# Mutations in a nanobody designed against a bacterial glutaredoxin domain-containing protein

The starting design is a nanobody (VHH) that the model cannot place with confidence on its target, a bacterial glutaredoxin domain-containing protein. All structures and changes in binding described here are predictions, not measurements.

Target sequence: MQAKIIVYTTPLCAPCEVLKRILTTEGLAFEVRDLMGDEAGAKLMQEQGIRSAPALSINGEIYGGDDLNPDRLVVLLDL

Starting nanobody sequence: EVQLVESGGGLVKPGGSLRLSCAASGFSVSSNSMFWFRQAPGKEREFVSAILRNGGTYYADSVKGRFTISRDNAKNSLYLQMNSLRAEDTAVYYCVTFMSSGGRLDYYWGQGTLVTVSS

Here is the predicted structure of the unmutated complex.
Amino acid sequence: MQAKIIVYTTPLCAPCEVLKRILTTEGLAFEVRDLMGDEAGAKLMQEQGIRSAPALSINGEIYGGDDLNPDRLVVLLDL
Amino acid sequence: EVQLVESGGGLVKPGGSLRLSCAASGFSVSSNSMFWFRQAPGKEREFVSAILRNGGTYYADSVKGRFTISRDNAKNSLYLQMNSLRAEDTAVYYCVTFMSSGGRLDYYWGQGTLVTVSS
């Protein structure tokens, strides 16, 4: 079973596009949520000290900042 | 300081080829992931291609098979070879990198170089 993945984005977010492209190329399904319209997502980021998009939820665990460094995503996504 | 300077844009006919260059300073292209983005008139910036620190490459579906990203570590430069160009490739192309420090990713952009594909 693939992990449930949610990508939290904002408009005009180049790092968000990099993240989505990596997920797509690796064949991983994900849902995209715009933080401008998702209060729950924004609250989760604040609680974890994640100050900006992108943020990534994997089975409910939220990651941001340097955890989403494209060079480290292989480890985070167990690829 | 991180600086990225793109060059090589110009006017080209459909089906033609063009090679973009990005001269980097303040960091090593061999140690940092590098990206190309583009912005067409009236559209949002979109991802074109990436080359990661480990050498892995990624492409937008619209350019795959036509564009090739590469780097030259000795010249500290990033390249985008664009073949079989189409009108929809008309855009300002940006060289992009990021720096990771203190749990934060900071993205740096060049000024862009204009590519026009027109009869």

Residues are numbered sequentially along each chain, not by an antibody scheme. All mutations are in the nanobody, and each mutant is compared with the parent, the best design up to that point.

## R104D

The CDR3 mutant R104D scores above the starting design and becomes the parent. The nanobody now adopts a defined pose, in which D104 only grazes target D66. A marginal contact between two acids does not explain the gain, which may instead reflect the removal of a long, positive side chain.

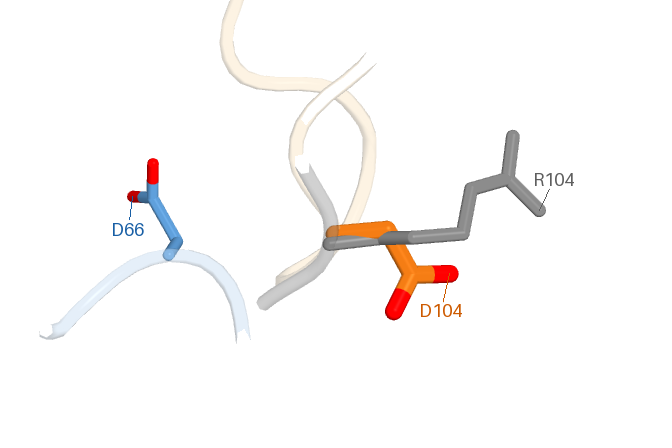
R104D is shown near target D66, with the old side chain in gray, the new one in orange and the target in blue. The close-ups each come from a single predicted structure, whose polar contacts are dashed; the text follows the consensus of the predictions, so the two can differ.

## Y58H/D104Y

The predicted effect of Y58H/D104Y is strongly negative, and the parent is kept. In the parent, Y58 of CDR2 lies against target I22, T25 and E26 and hydrogen-bonds to E26, while D104 makes little contact. The mutant has no reliable placement, and either mutation could be responsible.

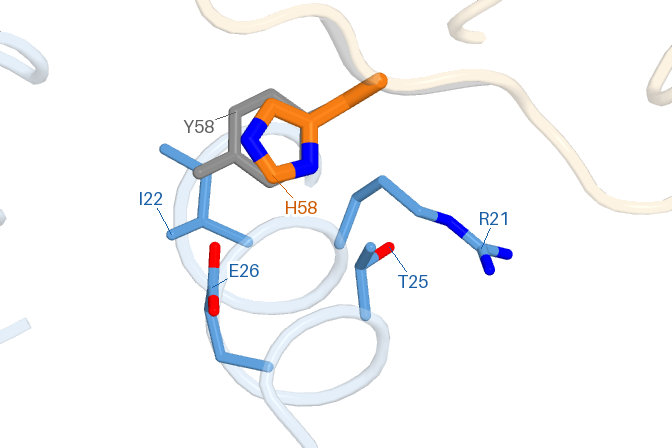
Y58H is overlaid on the parent's pose, beside target R21, I22, T25 and E26.

## F98S

F98S, in CDR3, is computed to be highly favorable and is carried forward. The phenylalanine contacts target P15, V18 and P70, whereas serine hardly reaches P70. In exchange, binder S33 settles against P70, and binder Y107 against target A14 and V18. The bulky ring probably keeps these neighbors from seating, at a cost greater than its own contacts repay.

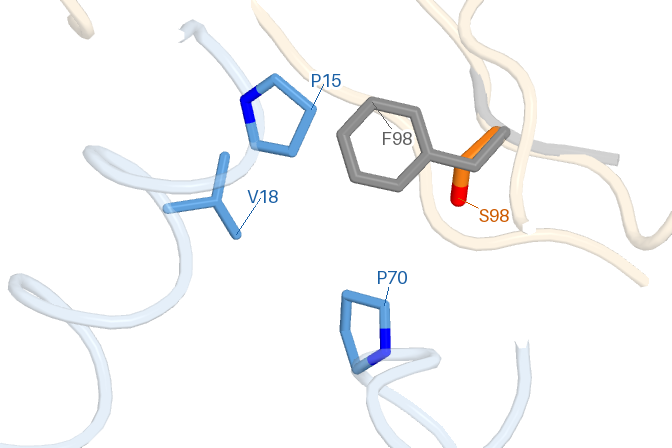
F98S is shown with target P15, V18 and P70.

## R53H/D104W

R53H/D104W scores far below the parent and is dropped. At position 53 in CDR2, histidine preserves the contact and backbone hydrogen bond with target D71. Binder D104, which in this parent forms a salt bridge with target R51, gives way to a tryptophan that only rests against it. Binder S33 also loses contact with target P70. The broken charge pair is a plausible cause, although the two mutations are not separated.

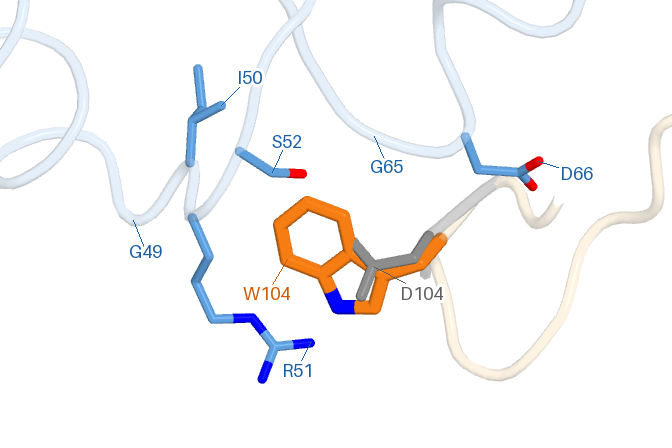
D104W is shown with nearby target residues, including R51, G65 and D66.

## G103L

By the model, G103L is much less likely to bind, so glycine stays. This CDR3 residue makes a backbone-to-backbone hydrogen bond with target D66, and with leucine the pose becomes uncertain. Such a close approach of two main chains may leave no room for a side chain, or may require a conformation that glycine adopts more easily.

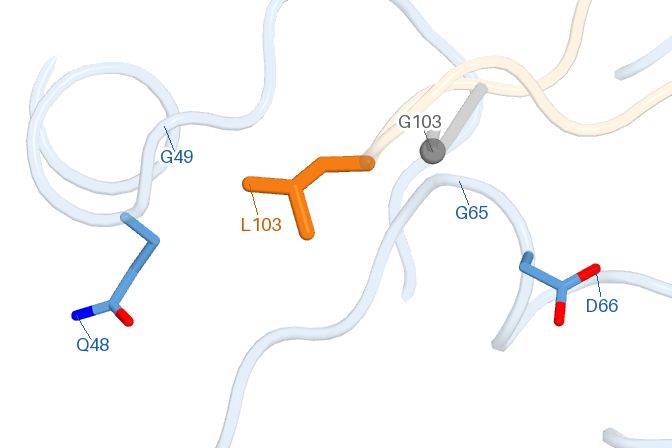
G103L is shown with target Q48, G49, G65 and D66.

## L52V

The CDR2 mutation L52V has a negative predicted effect and is not kept. Leucine sits against target P70, while the shorter valine only brushes P70 and D71. Binder Y107 also loses its contact with target A14. The extra reach of leucine appears useful for covering the nonpolar proline ring.

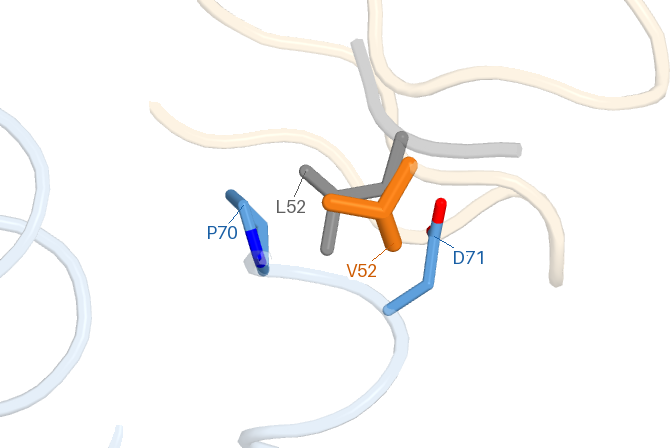
L52V is shown beside target P70 and D71.

## G102L

G102L is computed to be highly unfavorable, and the parent stands. Neither residue at this CDR3 position touches the target consistently, though the contact between binder Y107 and target A14 disappears. The contacts do not account for so large a penalty. The loop may depend on the backbone freedom of glycine.

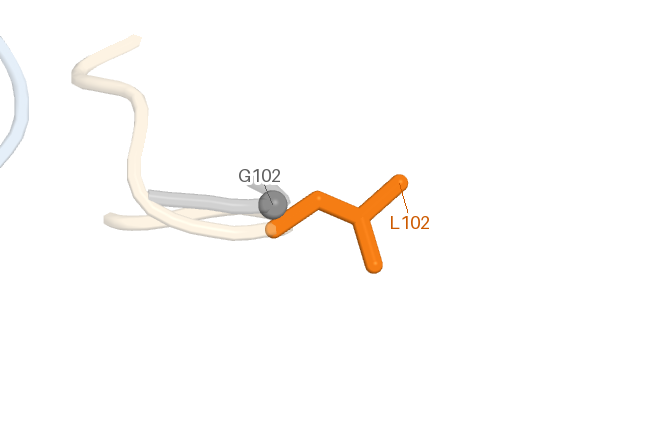
G102L is shown with no target residue near enough to draw.

## Y58H

On its own, Y58H scores far below the parent and is set aside. Histidine still meets target I22 and T25 and forms a hydrogen bond to T25, but it gives up both the contact and the hydrogen bond with E26. Binder Y107 again parts from target A14. The longer tyrosine seems suited to covering this helix while delivering a hydroxyl to the glutamate.

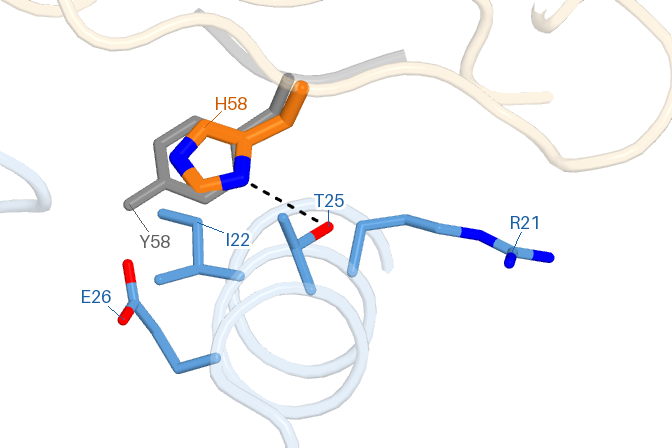
Y58H is shown with target R21, I22, T25 and E26.

## R53T/G56R

The CDR2 double mutant R53T/G56R is more likely to bind, by the model, and becomes the parent. Threonine retains the contact and backbone hydrogen bond with target D71 and adds a further hydrogen bond to it. Where G56 has no lasting contact, arginine forms a salt bridge with target E26. A hydroxyl and a positive charge both suit these acidic residues, but the gain cannot be assigned to either mutation alone.

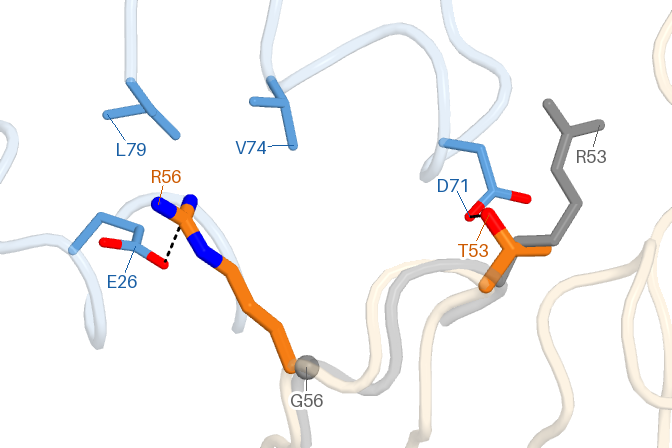
R53T/G56R is shown with target E26, D71, V74 and L79.

## R56K/Y58H

For R56K/Y58H the predicted effect is strongly negative, and neither mutation is retained. Lysine maintains the salt bridge with target E26. Histidine stays against target I22 and T25 but no longer engages E26, and binder Y107 loses target A14. Since Y58H alone carries a large penalty, it probably drives this result, leaving the merit of lysine unresolved.

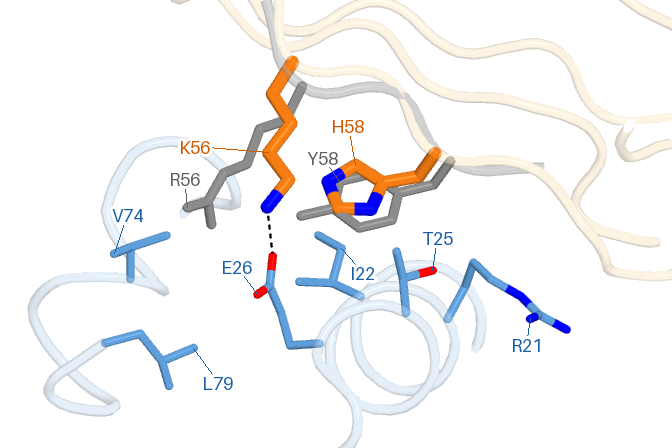
R56K/Y58H is shown with target residues including I22, T25 and E26.

## Y58R

Y58R scores far below the parent, which keeps its tyrosine. The parent's contacts with target I22, T25 and E26 give way to a complex with no dependable pose. Arginine could in principle pair with E26, so the result suggests that charge cannot substitute for the shape of the tyrosine ring and its hydroxyl.

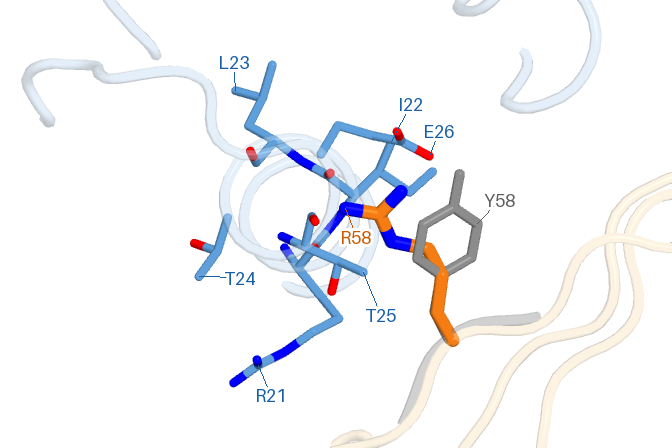
Y58R is overlaid on the parent's pose, along target residues R21 to E26.

## S33K

In CDR1, S33K is computed to be highly unfavorable and is discarded. Serine nestles against target P70 and hydrogen-bonds to D71 through both backbone and side chain. With lysine, the model cannot settle on a pose. Although its charge complements D71, lysine is probably too long for this close-fitting site.

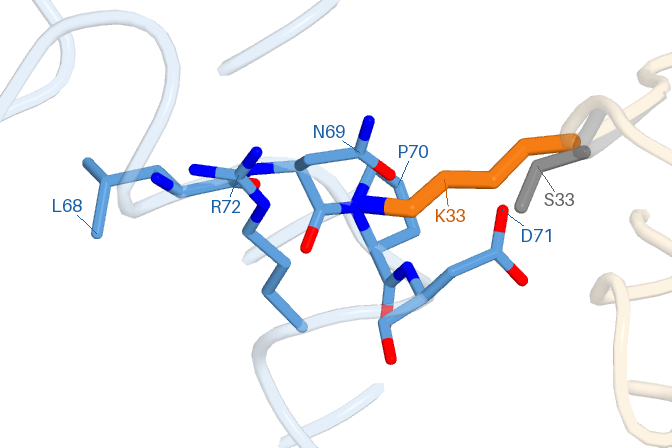
S33K is overlaid on the parent's pose, next to target residues L68 to R72.

## S98L

The S98L mutant is less likely to bind, by the model, and serine is retained. Leucine makes fuller contact with target P70, and binder L105 gains a contact with target D66. However, binder S33 leaves P70, and binder Y107 leaves target A14 and V18. These are the same contacts that F98S brings in, which supports the inference that bulk at position 98 displaces its neighbors.

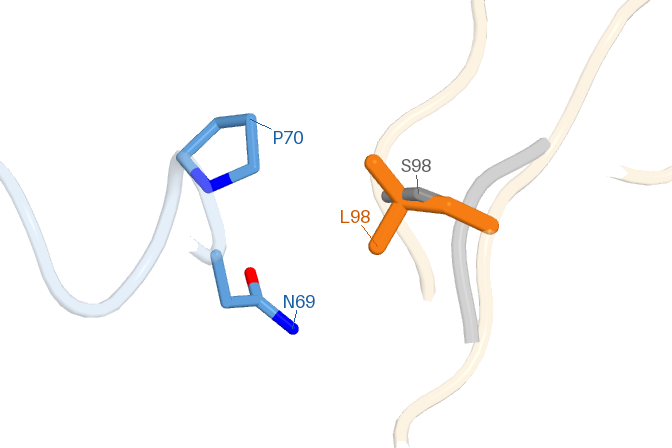
S98L is shown with target N69 and P70.

## Y107I

The CDR3 mutant Y107I scores below the parent and is not carried forward. Tyrosine spans target A14, P15 and V18, while isoleucine reaches only P15. A new hydrogen bond from binder S100 to target N69 apparently does not compensate. This nonpolar patch seems better covered by a broad ring than by a compact, branched side chain.

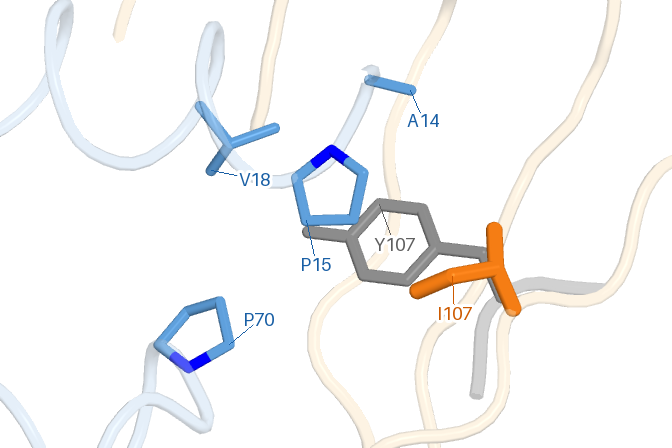
Y107I is shown with target A14, P15, V18 and P70.

## S33K/T53R

S33K/T53R has a strongly negative predicted effect, leaving the parent unchanged. Both original residues hydrogen-bond to target D71, and the mutant cannot be placed reliably. S33K is the likelier cause, because it unsettles the pose by itself, whereas earlier parents accommodate arginine at position 53.

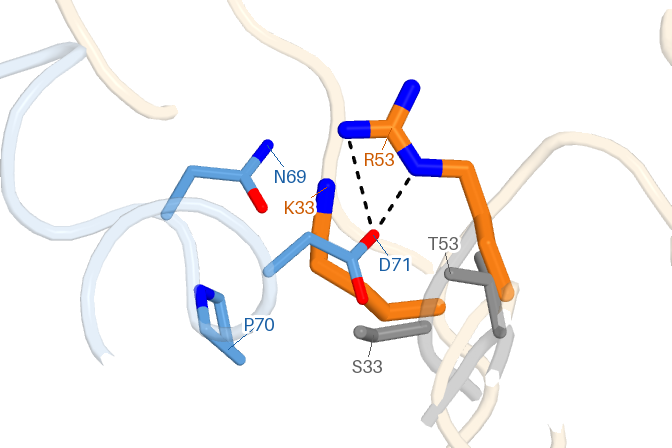
S33K/T53R is shown with target N69, P70 and D71.

## T53H/R56E

T53H/R56E is computed to be highly unfavorable, and the parent is kept. Histidine holds the contact and backbone hydrogen bond with target D71 but lacks threonine's additional bond. Glutamate replaces the salt bridge to target E26 with a close pair of negative charges, and binder Y107 loses target A14. Repulsion is a likely contributor, though its share is not isolated.

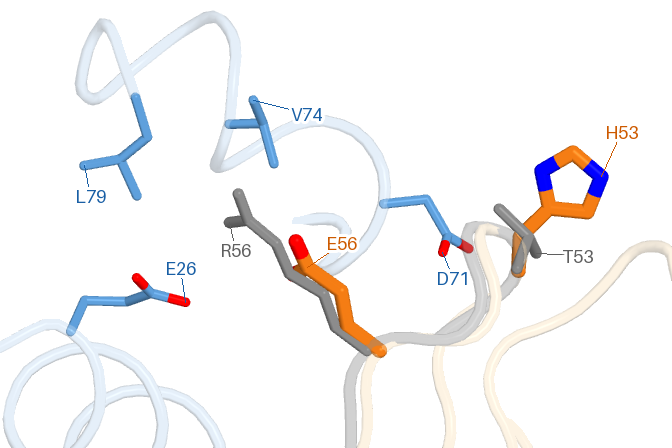
T53H/R56E is shown with target E26, D71, V74 and L79.

## R53T/G56R/F98S/R104D

The best design overall carries R53T/G56R/F98S/R104D. It scores far above the starting design, and its interface is predicted with moderate confidence.

Final nanobody sequence: EVQLVESGGGLVKPGGSLRLSCAASGFSVSSNSMFWFRQAPGKEREFVSAILTNGRTYYADSVKGRFTISRDNAKNSLYLQMNSLRAEDTAVYYCVTSMSSGGDLDYYWGQGTLVTVSS

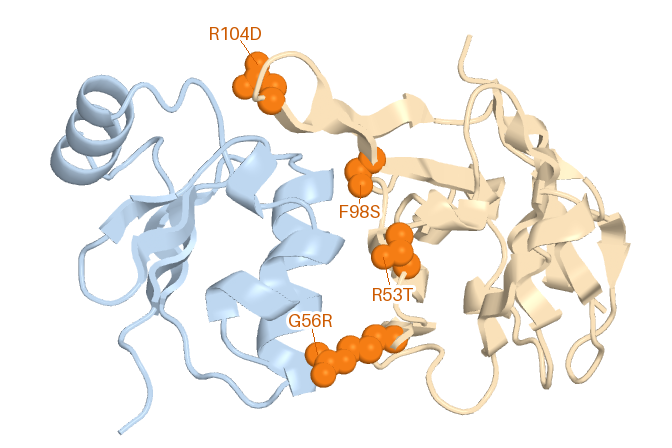
The whole final complex is shown with the target in pale blue, the nanobody in pale orange and the side chains that differ from the start as orange spheres.

## What the target wants from a binder

The predictions favor aromatic cover for the nonpolar patch at target A14, P15 and V18, supplied by binder Y107 together with F35, F37, F47 and W109. Of these, only Y107 is tested by mutation. Around target P70 and D71, they favor a close fit, with leucine at binder position 52, a small residue at 98, and short hydroxyl side chains at 33 and probably 53.

At target I22, T25 and E26, tyrosine is strongly preferred at binder position 58, and a positive residue at 56 appears to complement it. Near target D66, the predictions favor glycine at binder positions 102 and 103. Aspartate is preferred to arginine at 104, although it is not among the final contacts. Polar links from binder D61 to target R21 and from binder S100 to target D66 also appear in the modelled interface, but are untested.

The changes to avoid, by these predictions, are added bulk at binder positions 33, 98, 102 and 103, shorter side chains at 52 and 107, histidine or arginine at 58, and probably an acid facing target E26. A larger side chain can gain contacts of its own and still lower predicted binding when its neighbors lose theirs.